The starting design was a nanobody modelled against a carrier domain-containing protein from Gammaproteobacteria, where it lay across a largely helical face and an adjoining loop.

Target sequence: MDSVDAVRDFIKSLLELKGESSDVSDTEPLLPAGLIDSMDVVQTVLFLEENFGVDFSVRPFTPDDFESIESISRLASLEQWRI

Starting nanobody: QVQLQESGGGLVQPGGSLRLSCAASGRISRNYALSWFRQAPGKEREFVATATLRSPLMFYADSVQGRFTVSRDNAKNTVYLQMNSLKPEDTAVYYCAILESRGFPLNQFYWGQGTQVTVSS

Co-folded model of the target and the binder:
């Protein structure tokens, strides 16, 4: 599954579980707009570690990484996570 | 069952420091994220900081950036919040929470009882 597709599905599911609209584009602001909060970021961190091998001890994230589905997908796709 | 115990709260003058602890007991056999939240009277609970077991993830709210540091002692199943340069607006009940990974959306939250931090002259 493409990282964008997997991240999109994850974010839409996260929003639905919160009782929010999941009608979001890949570039729509998430963390800056408050569509996801810091607990949602924690959920996303675990998702990225477990599904894409992201290692935040090697690359600490910044708030910019959680700007949008597209931003999260770029983090998940970095060459350094590939086995 | 996971149980969380916060400690280290208290009364401190502005500019002072406190160190909070969150000790986890019970069975934690999976990856998890441990986070600190706080709730001031009459306000909604807000995020403070987080770390994970597998990655020393240090994500801080803007209001505490540069002043608070998360660390952990995996041998003791304990996470710490070092709070420096405390301000009256840091006054709140501080809660720790664990998000135990079980595969989204089945992840399990556990919450502590909270510890009071009061910053007042």
């Amino acid at each position: 599954m493409d990282s964008v597709d997997a991240v999109r599905d994850f974010i839409k599911s996260l929003l639905e579980l919160k009782g929010e609209s999941s009608d979001v584009s890949d570039t729509e602001p998430l963390l800056p707009a408050g569509l996801i909060d810091s607990m949602d970021v924690v959920q996303t961190v675990l998702f990225l570690e477990e599904n894409f091998g992201v290692d935040f001890s090697v690359r600490p994230f910044t708030p910019d990484d959680f700007e949008s589905i597209e931003s999260i997908s770029r983090l998940a796709s970095l060459e350094q996570w590939r086995i | 069952q996971v149980q969380l115990q916060e400690s280290g709260g208290g009364l401190v003058q502005p500019g002072g420091s406190l160190r909070l602890s969150c000790a986890a007991s019970g069975r934690i056999s999976r990856n998890y994220a441990l986070s600190w939240f706080r709730q001031a009277p009459g306000k909604e609970r807000e995020f403070v900081a987080t770390a994970t077991l597998r990655s020393p993830l240090m994500f801080y709210a803007d209001s505490v950036q540069g002043r608070f540091t998360v660390s952990r002692d995996n041998a003791k199943n304990t996470v710490y919040l070092q709070m420096n340069s405390l301000k009256p607006e840091d006054t709140a009940v501080y809660y720790c929470a664990i998000l135990e990974s079980r595969g989204f959306p089945l992840n399990q939250f556990y919450w502590g009882q909270g510890t009071q931090v009061t910053v007042s002259s």

Numbering runs sequentially along each chain, not by an antibody scheme. The binder's framework residues Phe37 and Trp111, with Phe109 of CDR3, gathered around target Met39, while its Ala33 and Leu99 covered target Leu46. Binder Asn31, Thr52 and Ser55 hydrogen-bonded to target Glu49, and CDR2 also lay against target Phe56 and Phe61. Binder Phe104 reached target Phe10, Leu14 and Leu17.

All structures and outcomes here were computed by a model, and none was tested in the laboratory. Each variant was compared with its parent, the best design up to that point.

## Variant 1: position 35

Ser35→Lys was predicted to diminish binding sharply. The CDR1 serine had only grazed target Val42, and with lysine no reliable complex emerged. A long, charged side chain probably suited this nonpolar surface badly. The parent was kept.

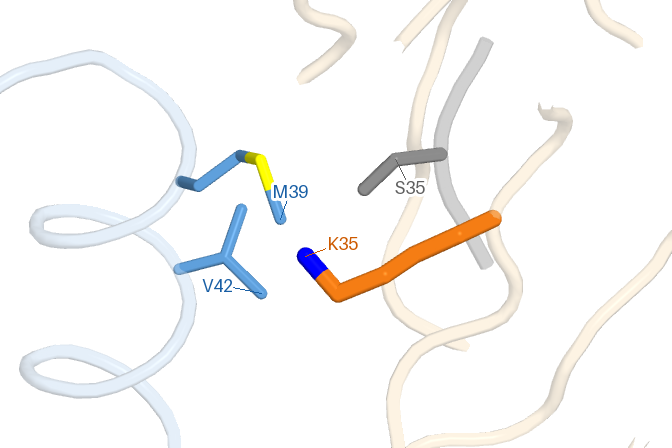
Ser35→Lys near target Met39 and Val42, with the old side chain gray, the new one orange and target residues blue. Each close-up shows one of several predicted models, with close polar atoms joined by dashes; the description keeps to bonds found in a majority of the models.

## Variant 2: positions 31, 54 and 56

Asn31→Glu, Arg54→Ser and Pro56→Phe gave a poorer predicted binder and were dropped. Binder Ser54 and Tyr32 gained hydrogen bonds to target Glu49, but positions 31 and 52 lost theirs, and the new phenylalanine found no steady partner. Placing a glutamate near the target's acidic Glu49 and Glu50 may have been repulsive.

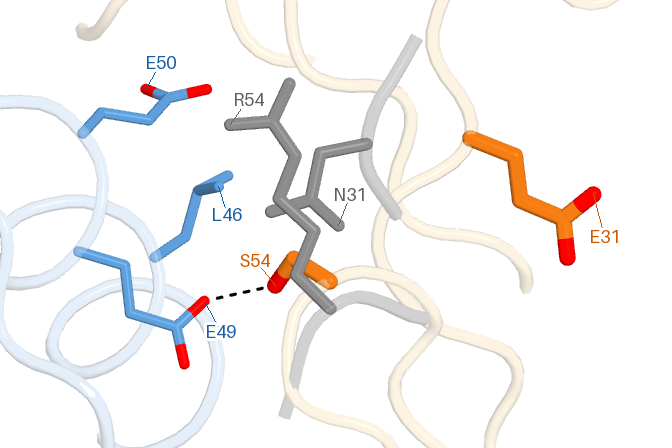
Arg54→Ser and Asn31→Glu with target Leu46, Glu49 and Glu50.

## Variant 3: position 99

Leu99→Phe ranked worse, so leucine stayed. It had packed from CDR3 against target Val42, Gln43 and Leu46, whereas the phenylalanine variant could not be placed with confidence. Both are hydrophobic, which suggested that the ring's size or shape was at fault.

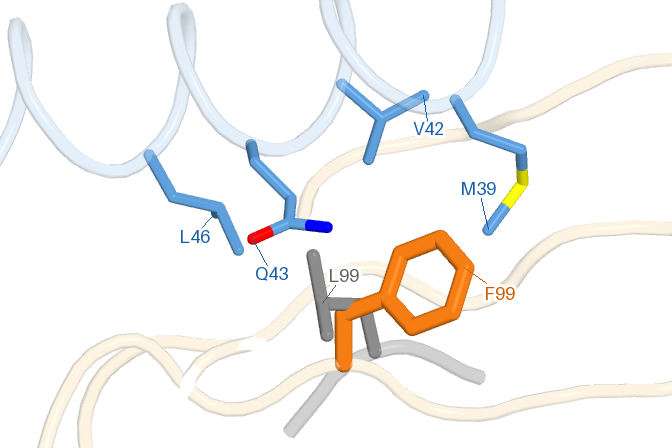
Leu99→Phe with target Met39, Val42, Gln43 and Leu46.

## Variant 4: positions 99, 101 and 104

Leu99→Gln, Ser101→Asn and Phe104→Leu were expected to reduce affinity. Of the leucine's partners, binder Gln99 kept only target Val42. Asn101 traded a hydrogen bond with target Glu50 for packing on target Leu46, and the smaller residue at 104 let go of the patch around target Phe10. Thinner nonpolar contact plausibly explained the decline, and the parent stood.

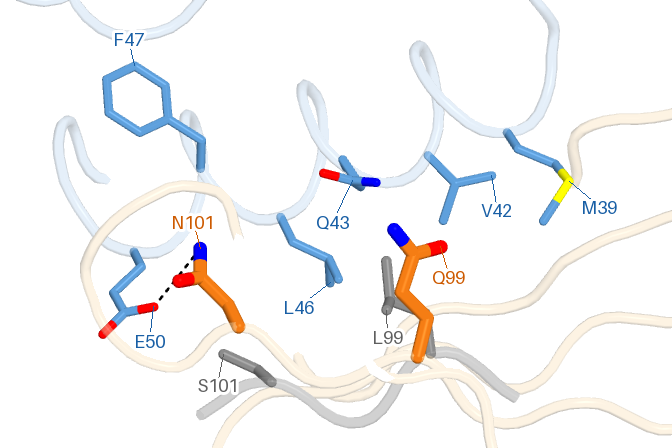
Leu99→Gln and Ser101→Asn near target Val42, Leu46 and Glu50.

## Variant 5: positions 31, 101 and 104

Asn31→Ser, Ser101→Ala and Phe104→Tyr were predicted to boost binding. The nanobody shifted, and its Ser31 now hydrogen-bonded to both Glu49 and Glu50 of the target, where asparagine had bonded only to Glu49. Ala101 gave up the serine's hydrogen bond and rested its methyl group on target Leu46. Tyr104, however, merely brushed target Phe10.

Small side chains may have let the binder settle closer to the helix, though no single edit could be credited. This variant became the parent.

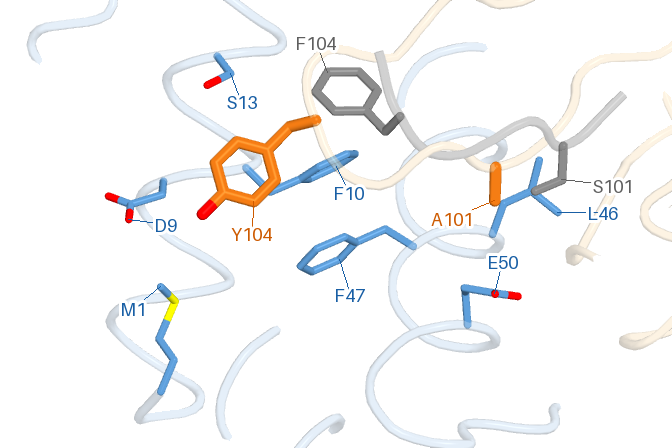
Phe104→Tyr and Ser101→Ala near target Phe10, Leu46, Phe47 and Glu50.

## Variant 6: positions 32, 55 and 107

With Tyr32→Leu, Ser55→Gly and Asn107→Phe, the design ranked far worse, and the parent remained. The model found no dependable arrangement. Binder Tyr32 and Asn107 had contributed little direct contact, but Ser55 had hydrogen-bonded to target Glu49 and the backbone of target Phe56. Losing its hydroxyl was a likely, though unisolated, cause.

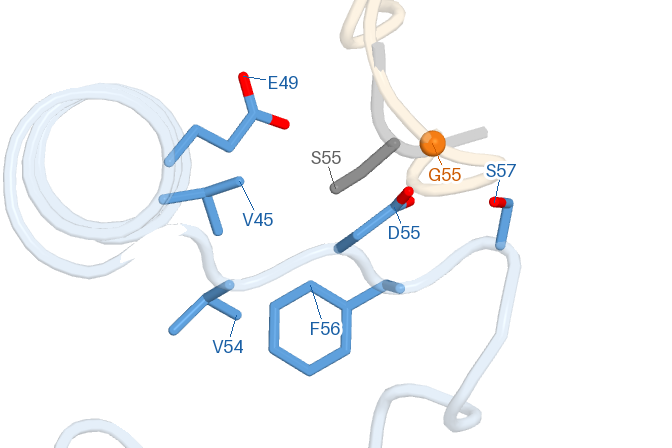
Ser55→Gly, laid onto the parent's pose, with target Glu49 and Phe56.

## Variant 7: positions 31, 54 and 104

Ser31→Lys, Arg54→Ile and Tyr104→Asp produced a much poorer predicted binder and were discarded. The complex became uncertain. Binder Ser31 and Arg54 had both hydrogen-bonded at the target's Glu49 end of the helix. Isoleucine has no side-chain donor, and lysine, despite its complementary charge, may have been too long for the serine's place.

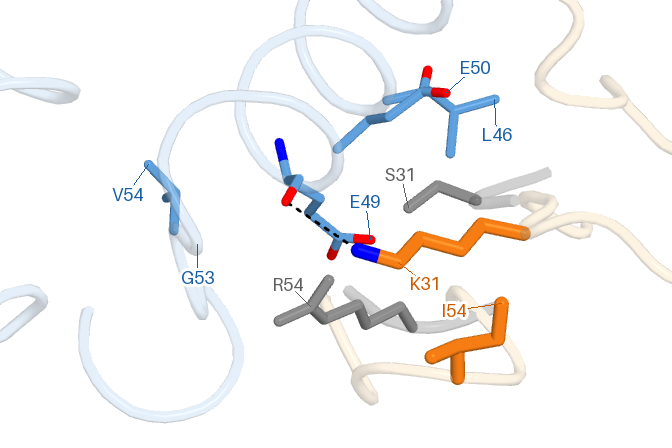
Ser31→Lys and Arg54→Ile with target Leu46, Glu49 and Glu50.

## Variant 8: positions 32, 106 and 107

Reduced affinity was expected from Tyr32→Ser, Leu106→Thr and Asn107→Gly. Binder Thr106 packed on target Leu17, while the other edited residues made only glancing contact. Elsewhere, binder Ser31 lost its hold on target Glu49, and Arg30 left target Glu50. The cost may therefore have arisen indirectly in CDR1. The parent was unchanged.

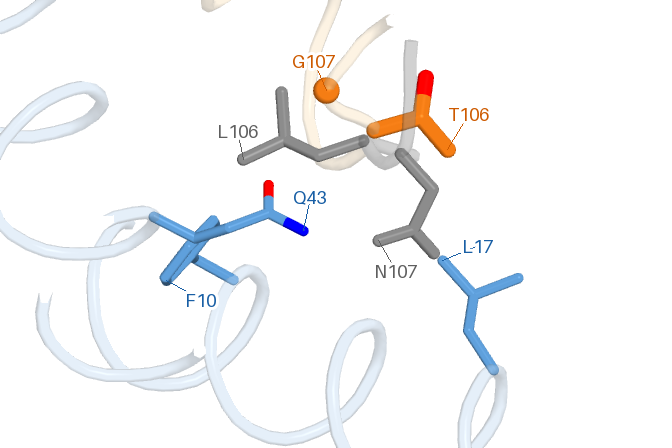
Leu106→Thr and Asn107→Gly with target Phe10, Leu17 and Gln43.

## Variant 9: position 99

Leu99→Ile was expected to enhance affinity. The isoleucine kept target Leu46 but exchanged polar Gln43 for nonpolar Met39. Binder Phe109 took up target Gln43, and Leu106 settled on target Ser13 and Leu17, although CDR2 lost some packing. Since the two side chains are isomers, branching nearer the backbone apparently gave a better fit. The edit was carried forward.

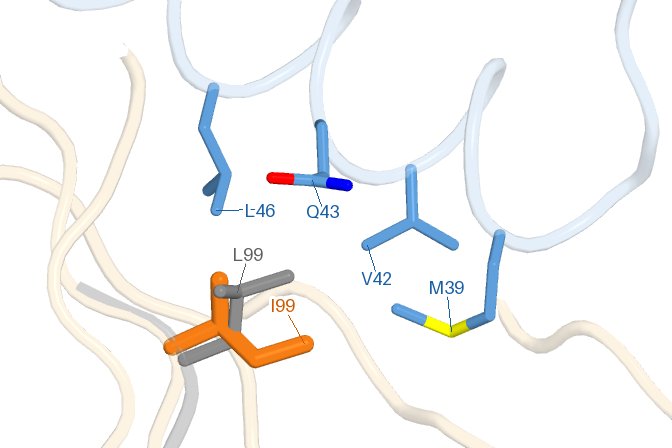
Leu99→Ile with target Met39, Val42, Gln43 and Leu46.

## Variant 10: position 32

Tyr32→Lys ranked far worse. The tyrosine had scarcely met target Leu46, whereas lysine packed on it and formed a salt bridge with target Glu50. Yet binder Arg30 and Ser31 lost contacts with the target's glutamates, including the serine's backbone hydrogen bond. Tyrosine may have supported the shape of CDR1, a role the new ion pair could not replace. It was retained.

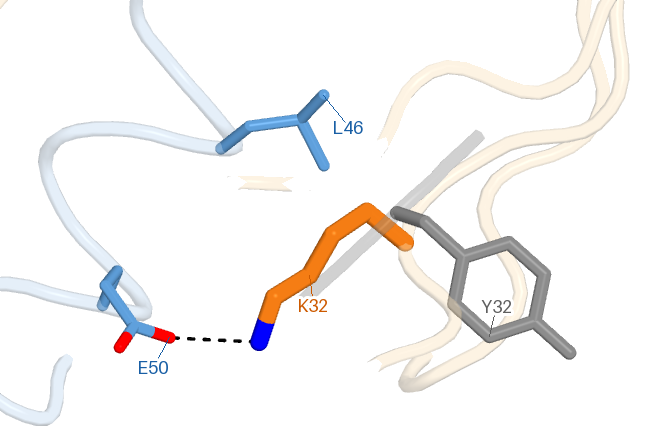
Tyr32→Lys with target Leu46 and Glu50.

## Variant 11: positions 31, 50 and 56

Ser31→Val, Thr50→Asp and Pro56→Ser were predicted to diminish binding greatly, and none was kept. No trustworthy pose resulted. Valine brought a branched, nonpolar group to the target's glutamates, while aspartate put a charge where binder Thr50 had packed on target Val42. Either mismatch could have been responsible.

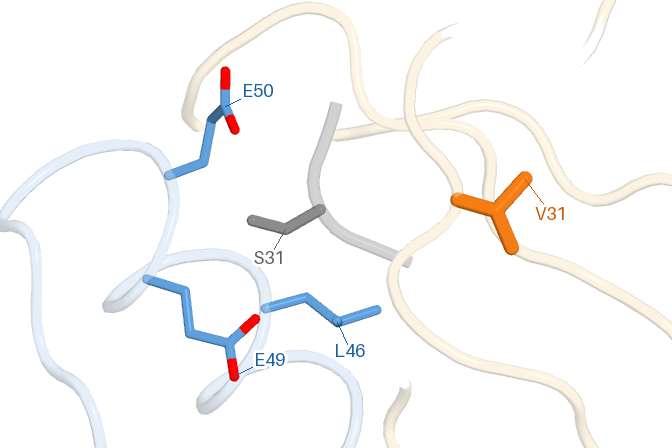
Ser31→Val, laid onto the parent's pose, with target Leu46, Glu49 and Glu50.

## Variant 12: positions 30, 54 and 56

Arg30→Ser, Arg54→Lys and Pro56→Gly left predicted binding essentially unchanged. Both arginines' salt bridges to target Glu50 disappeared, as did the proline's packing on target Ser57. Binder Lys54 lay against target Glu49 and Asp55, and Tyr104 reached target Ala6. The salt bridges seemed either dispensable or offset by other changes. The parent stayed in place.

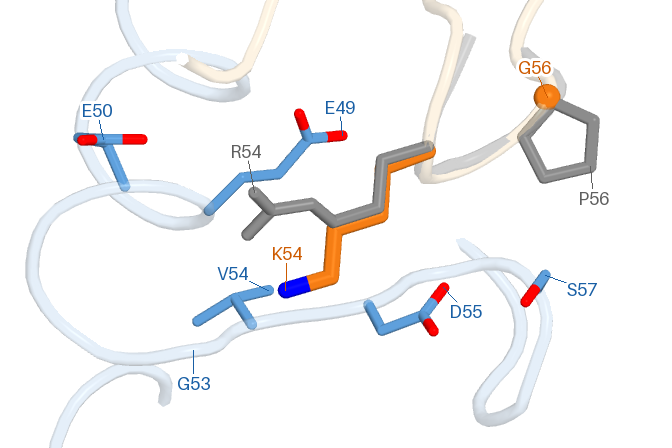
Arg54→Lys and Pro56→Gly with target Glu49, Glu50, Asp55 and Ser57.

## Variant 13: positions 55, 56 and 104

A far poorer predicted binder came from Ser55→Thr, Pro56→Ser and Tyr104→Trp, leaving the parent as it was. Binder Thr55 still hydrogen-bonded to target Glu49, but no longer to the backbone of target Phe56. Ser56 made no lasting contact, and Trp104 only skimmed target Ser13. Threonine's extra methyl may have upset the geometry that let serine link helix and loop.

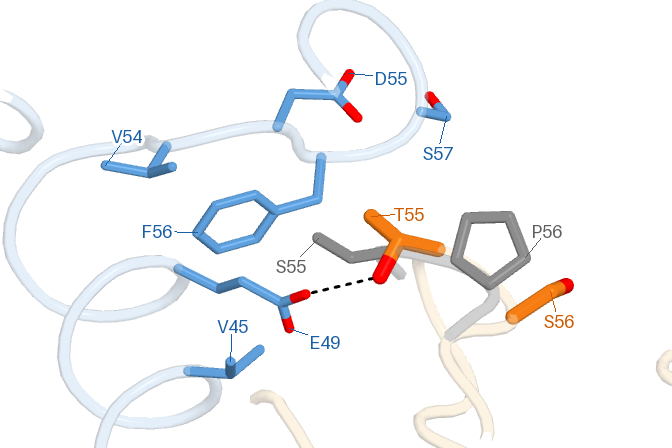
Ser55→Thr and Pro56→Ser with target Glu49, Asp55, Phe56 and Ser57.

## Variant 14: position 33

Ala33→Leu was expected to reduce affinity severely. The CDR1 alanine had sat directly on target Leu46, and with leucine the model could not settle on a complex. There was probably room for little more than a methyl group, so alanine stayed.

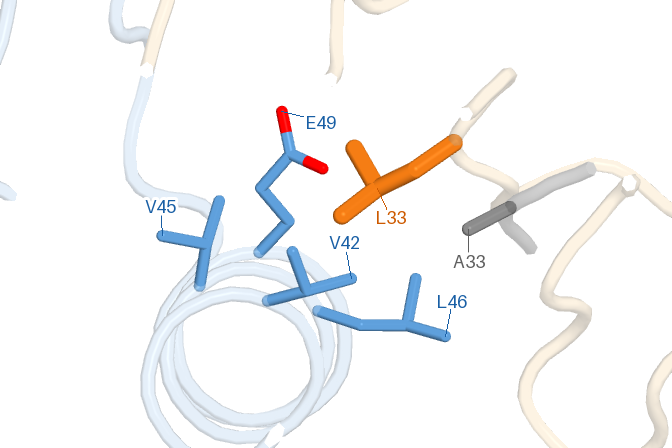
Ala33→Leu with target Val42, Val45, Leu46 and Glu49.

## Variant 15: positions 35, 55 and 56

Ser35→Met, Ser55→Arg and Pro56→Met ranked much worse and were set aside. The binding mode was unresolved. Each edit enlarged a compact residue, at sites facing target Met39, Glu49 and Ser57 respectively. Crowding was plausible, and arginine was unlikely to reproduce the short hydrogen bonds of binder Ser55.

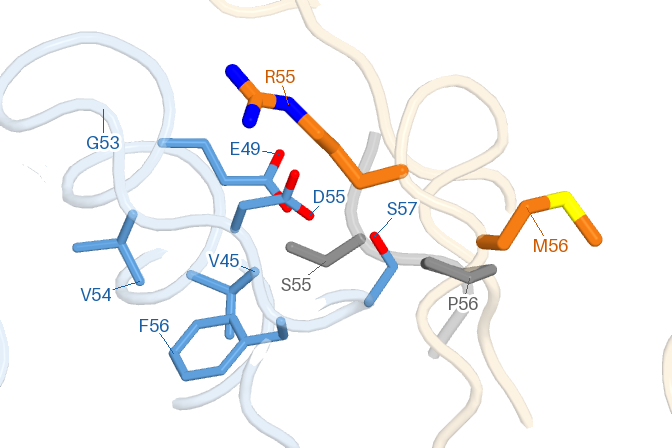
Ser55→Arg and Pro56→Met with target Glu49, Phe56 and Ser57.

## Variant 16: positions 32, 50 and 57

Tyr32→Met, Thr50→Asn and Leu57→Asn were predicted to diminish binding strongly. Binder Leu57 had nestled among target Val45, Phe56 and Phe61, but asparagine kept only Phe61, adding a hydrogen bond to its backbone. Asn50 still touched target Val42. CDR1 again lost contacts with the glutamates when Tyr32 was replaced, so both loops may have suffered. The parent was retained.

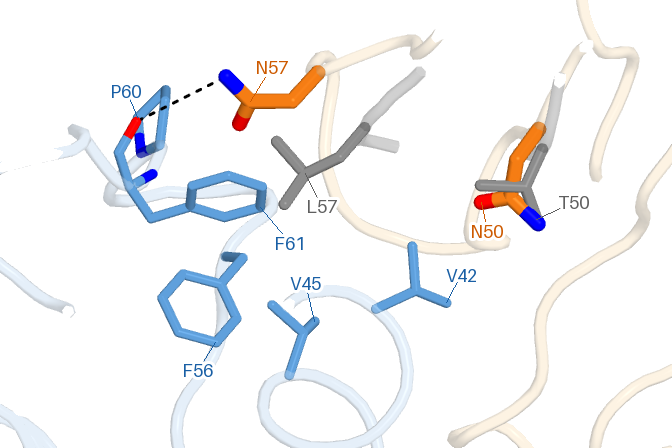
Leu57→Asn and Thr50→Asn with target Val42, Val45, Phe56 and Phe61.

## Variant 17: positions 30, 31 and 33

The combination of Arg30→Leu, Ser31→Asn and Ala33→Pro ranked far worse and went no further. It gave no convincing complex. These CDR1 residues had engaged target Leu46, Glu49 and Glu50. Asparagine at 31 had been workable in the starting design, so suspicion fell more on proline, which restricts the backbone, though it was never tested alone.

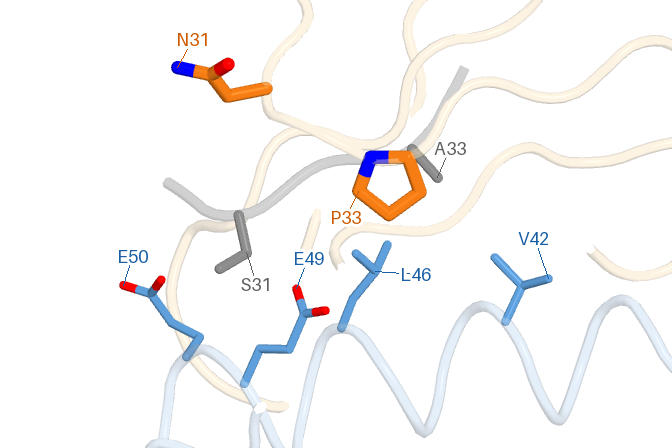
Ser31→Asn and Ala33→Pro, laid onto the parent's pose, with target Leu46, Glu49 and Glu50.

## Variant 18: positions 30, 50 and 59

Arg30→Ile, Thr50→Gly and Phe59→Ser made a poorer predicted binder, so the parent held. Binder Phe59 had covered target Val41, Val42 and Phe61, whereas serine hardly reached Phe61. Ile30 and Gly50 had no stable contacts. The nanobody shifted, and its framework Phe47 moved onto target Val42 and Phe61, perhaps partly filling the gap, while its Ser31 lost contacts with the glutamates.

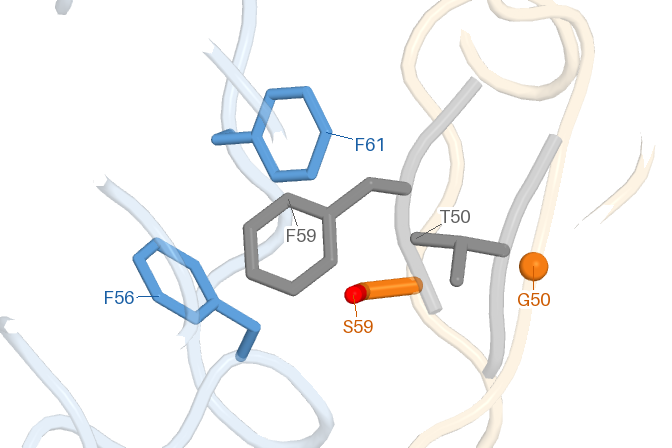
Phe59→Ser and Thr50→Gly with target Phe56 and Phe61, the parent laid onto the new pose.

## Variant 19: positions 30, 56 and 105

Arg30→Ser, Pro56→Gly and Pro105→Ser were predicted to boost binding substantially and were adopted. The new residues themselves touched little, and the salt bridge from position 30 to target Glu50 was lost. Their neighbours gained instead. Binder Ser55 made a backbone-to-backbone hydrogen bond with target Ser57, the Gly103 backbone bonded to target Asn51, and Tyr104 packed on target Ala6.

Removing the prolines may have freed both loops to fit more closely. Variant 12 had shared the first two edits without benefit, which pointed to Pro105→Ser, to keeping Arg54, or to both.

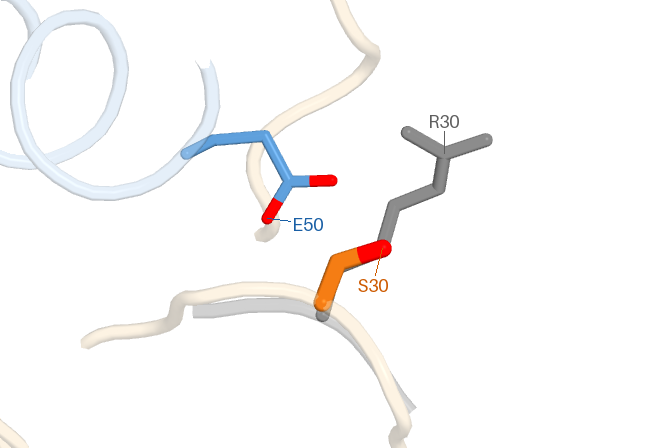
Arg30→Ser with target Glu50.

## The final design and the target's preferences

Variant 19 was the best design overall, ranking far better than the start, with a confidently modelled interface. It carried Arg30→Ser, Asn31→Ser, Pro56→Gly, Leu99→Ile, Ser101→Ala, Phe104→Tyr and Pro105→Ser.

Final nanobody: QVQLQESGGGLVQPGGSLRLSCAASGRISSSYALSWFRQAPGKEREFVATATLRSGLMFYADSVQGRFTVSRDNAKNTVYLQMNSLKPEDTAVYYCAIIEARGYSLNQFYWGQGTQVTVSS

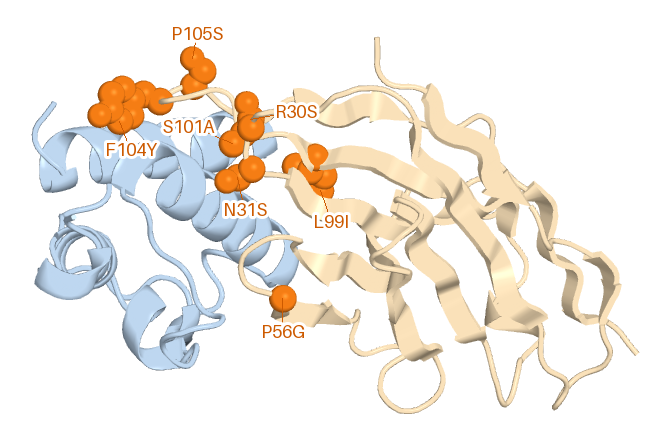
The whole final complex, with the target pale blue, the binder pale orange and side chains that differ from the start as orange spheres.

The predictions favored closely fitted nonpolar side chains over the target's Met39, Val42 and Leu46, with isoleucine at binder position 99, alanine at 33 and 101, and the framework phenylalanines on Met39. Binder Leu57 and Phe59 extended this cover to target Phe61. On the other flank, binder Tyr104 lay among target Met1, Ala6, Phe47 and Phe52, and Leu106 met target Leu14 and Leu17.

At the acidic edge, the predictions favored small hydrogen-bonding residues, with binder Ser31 engaging target Glu49 and Glu50, and Ser55 tying Glu49 to the target's loop. The best design also kept Tyr32 and Arg54 and had no proline at 56 or 105, though the evidence for most of these choices came from grouped edits.

The clearest things to avoid were leucine at 33, phenylalanine at 99, and lysine at 32 or 35. Every variant that replaced Ser55 also ranked far worse. Overall, the predictions favored fit and well-placed hydrogen bonds over added bulk or positive charge.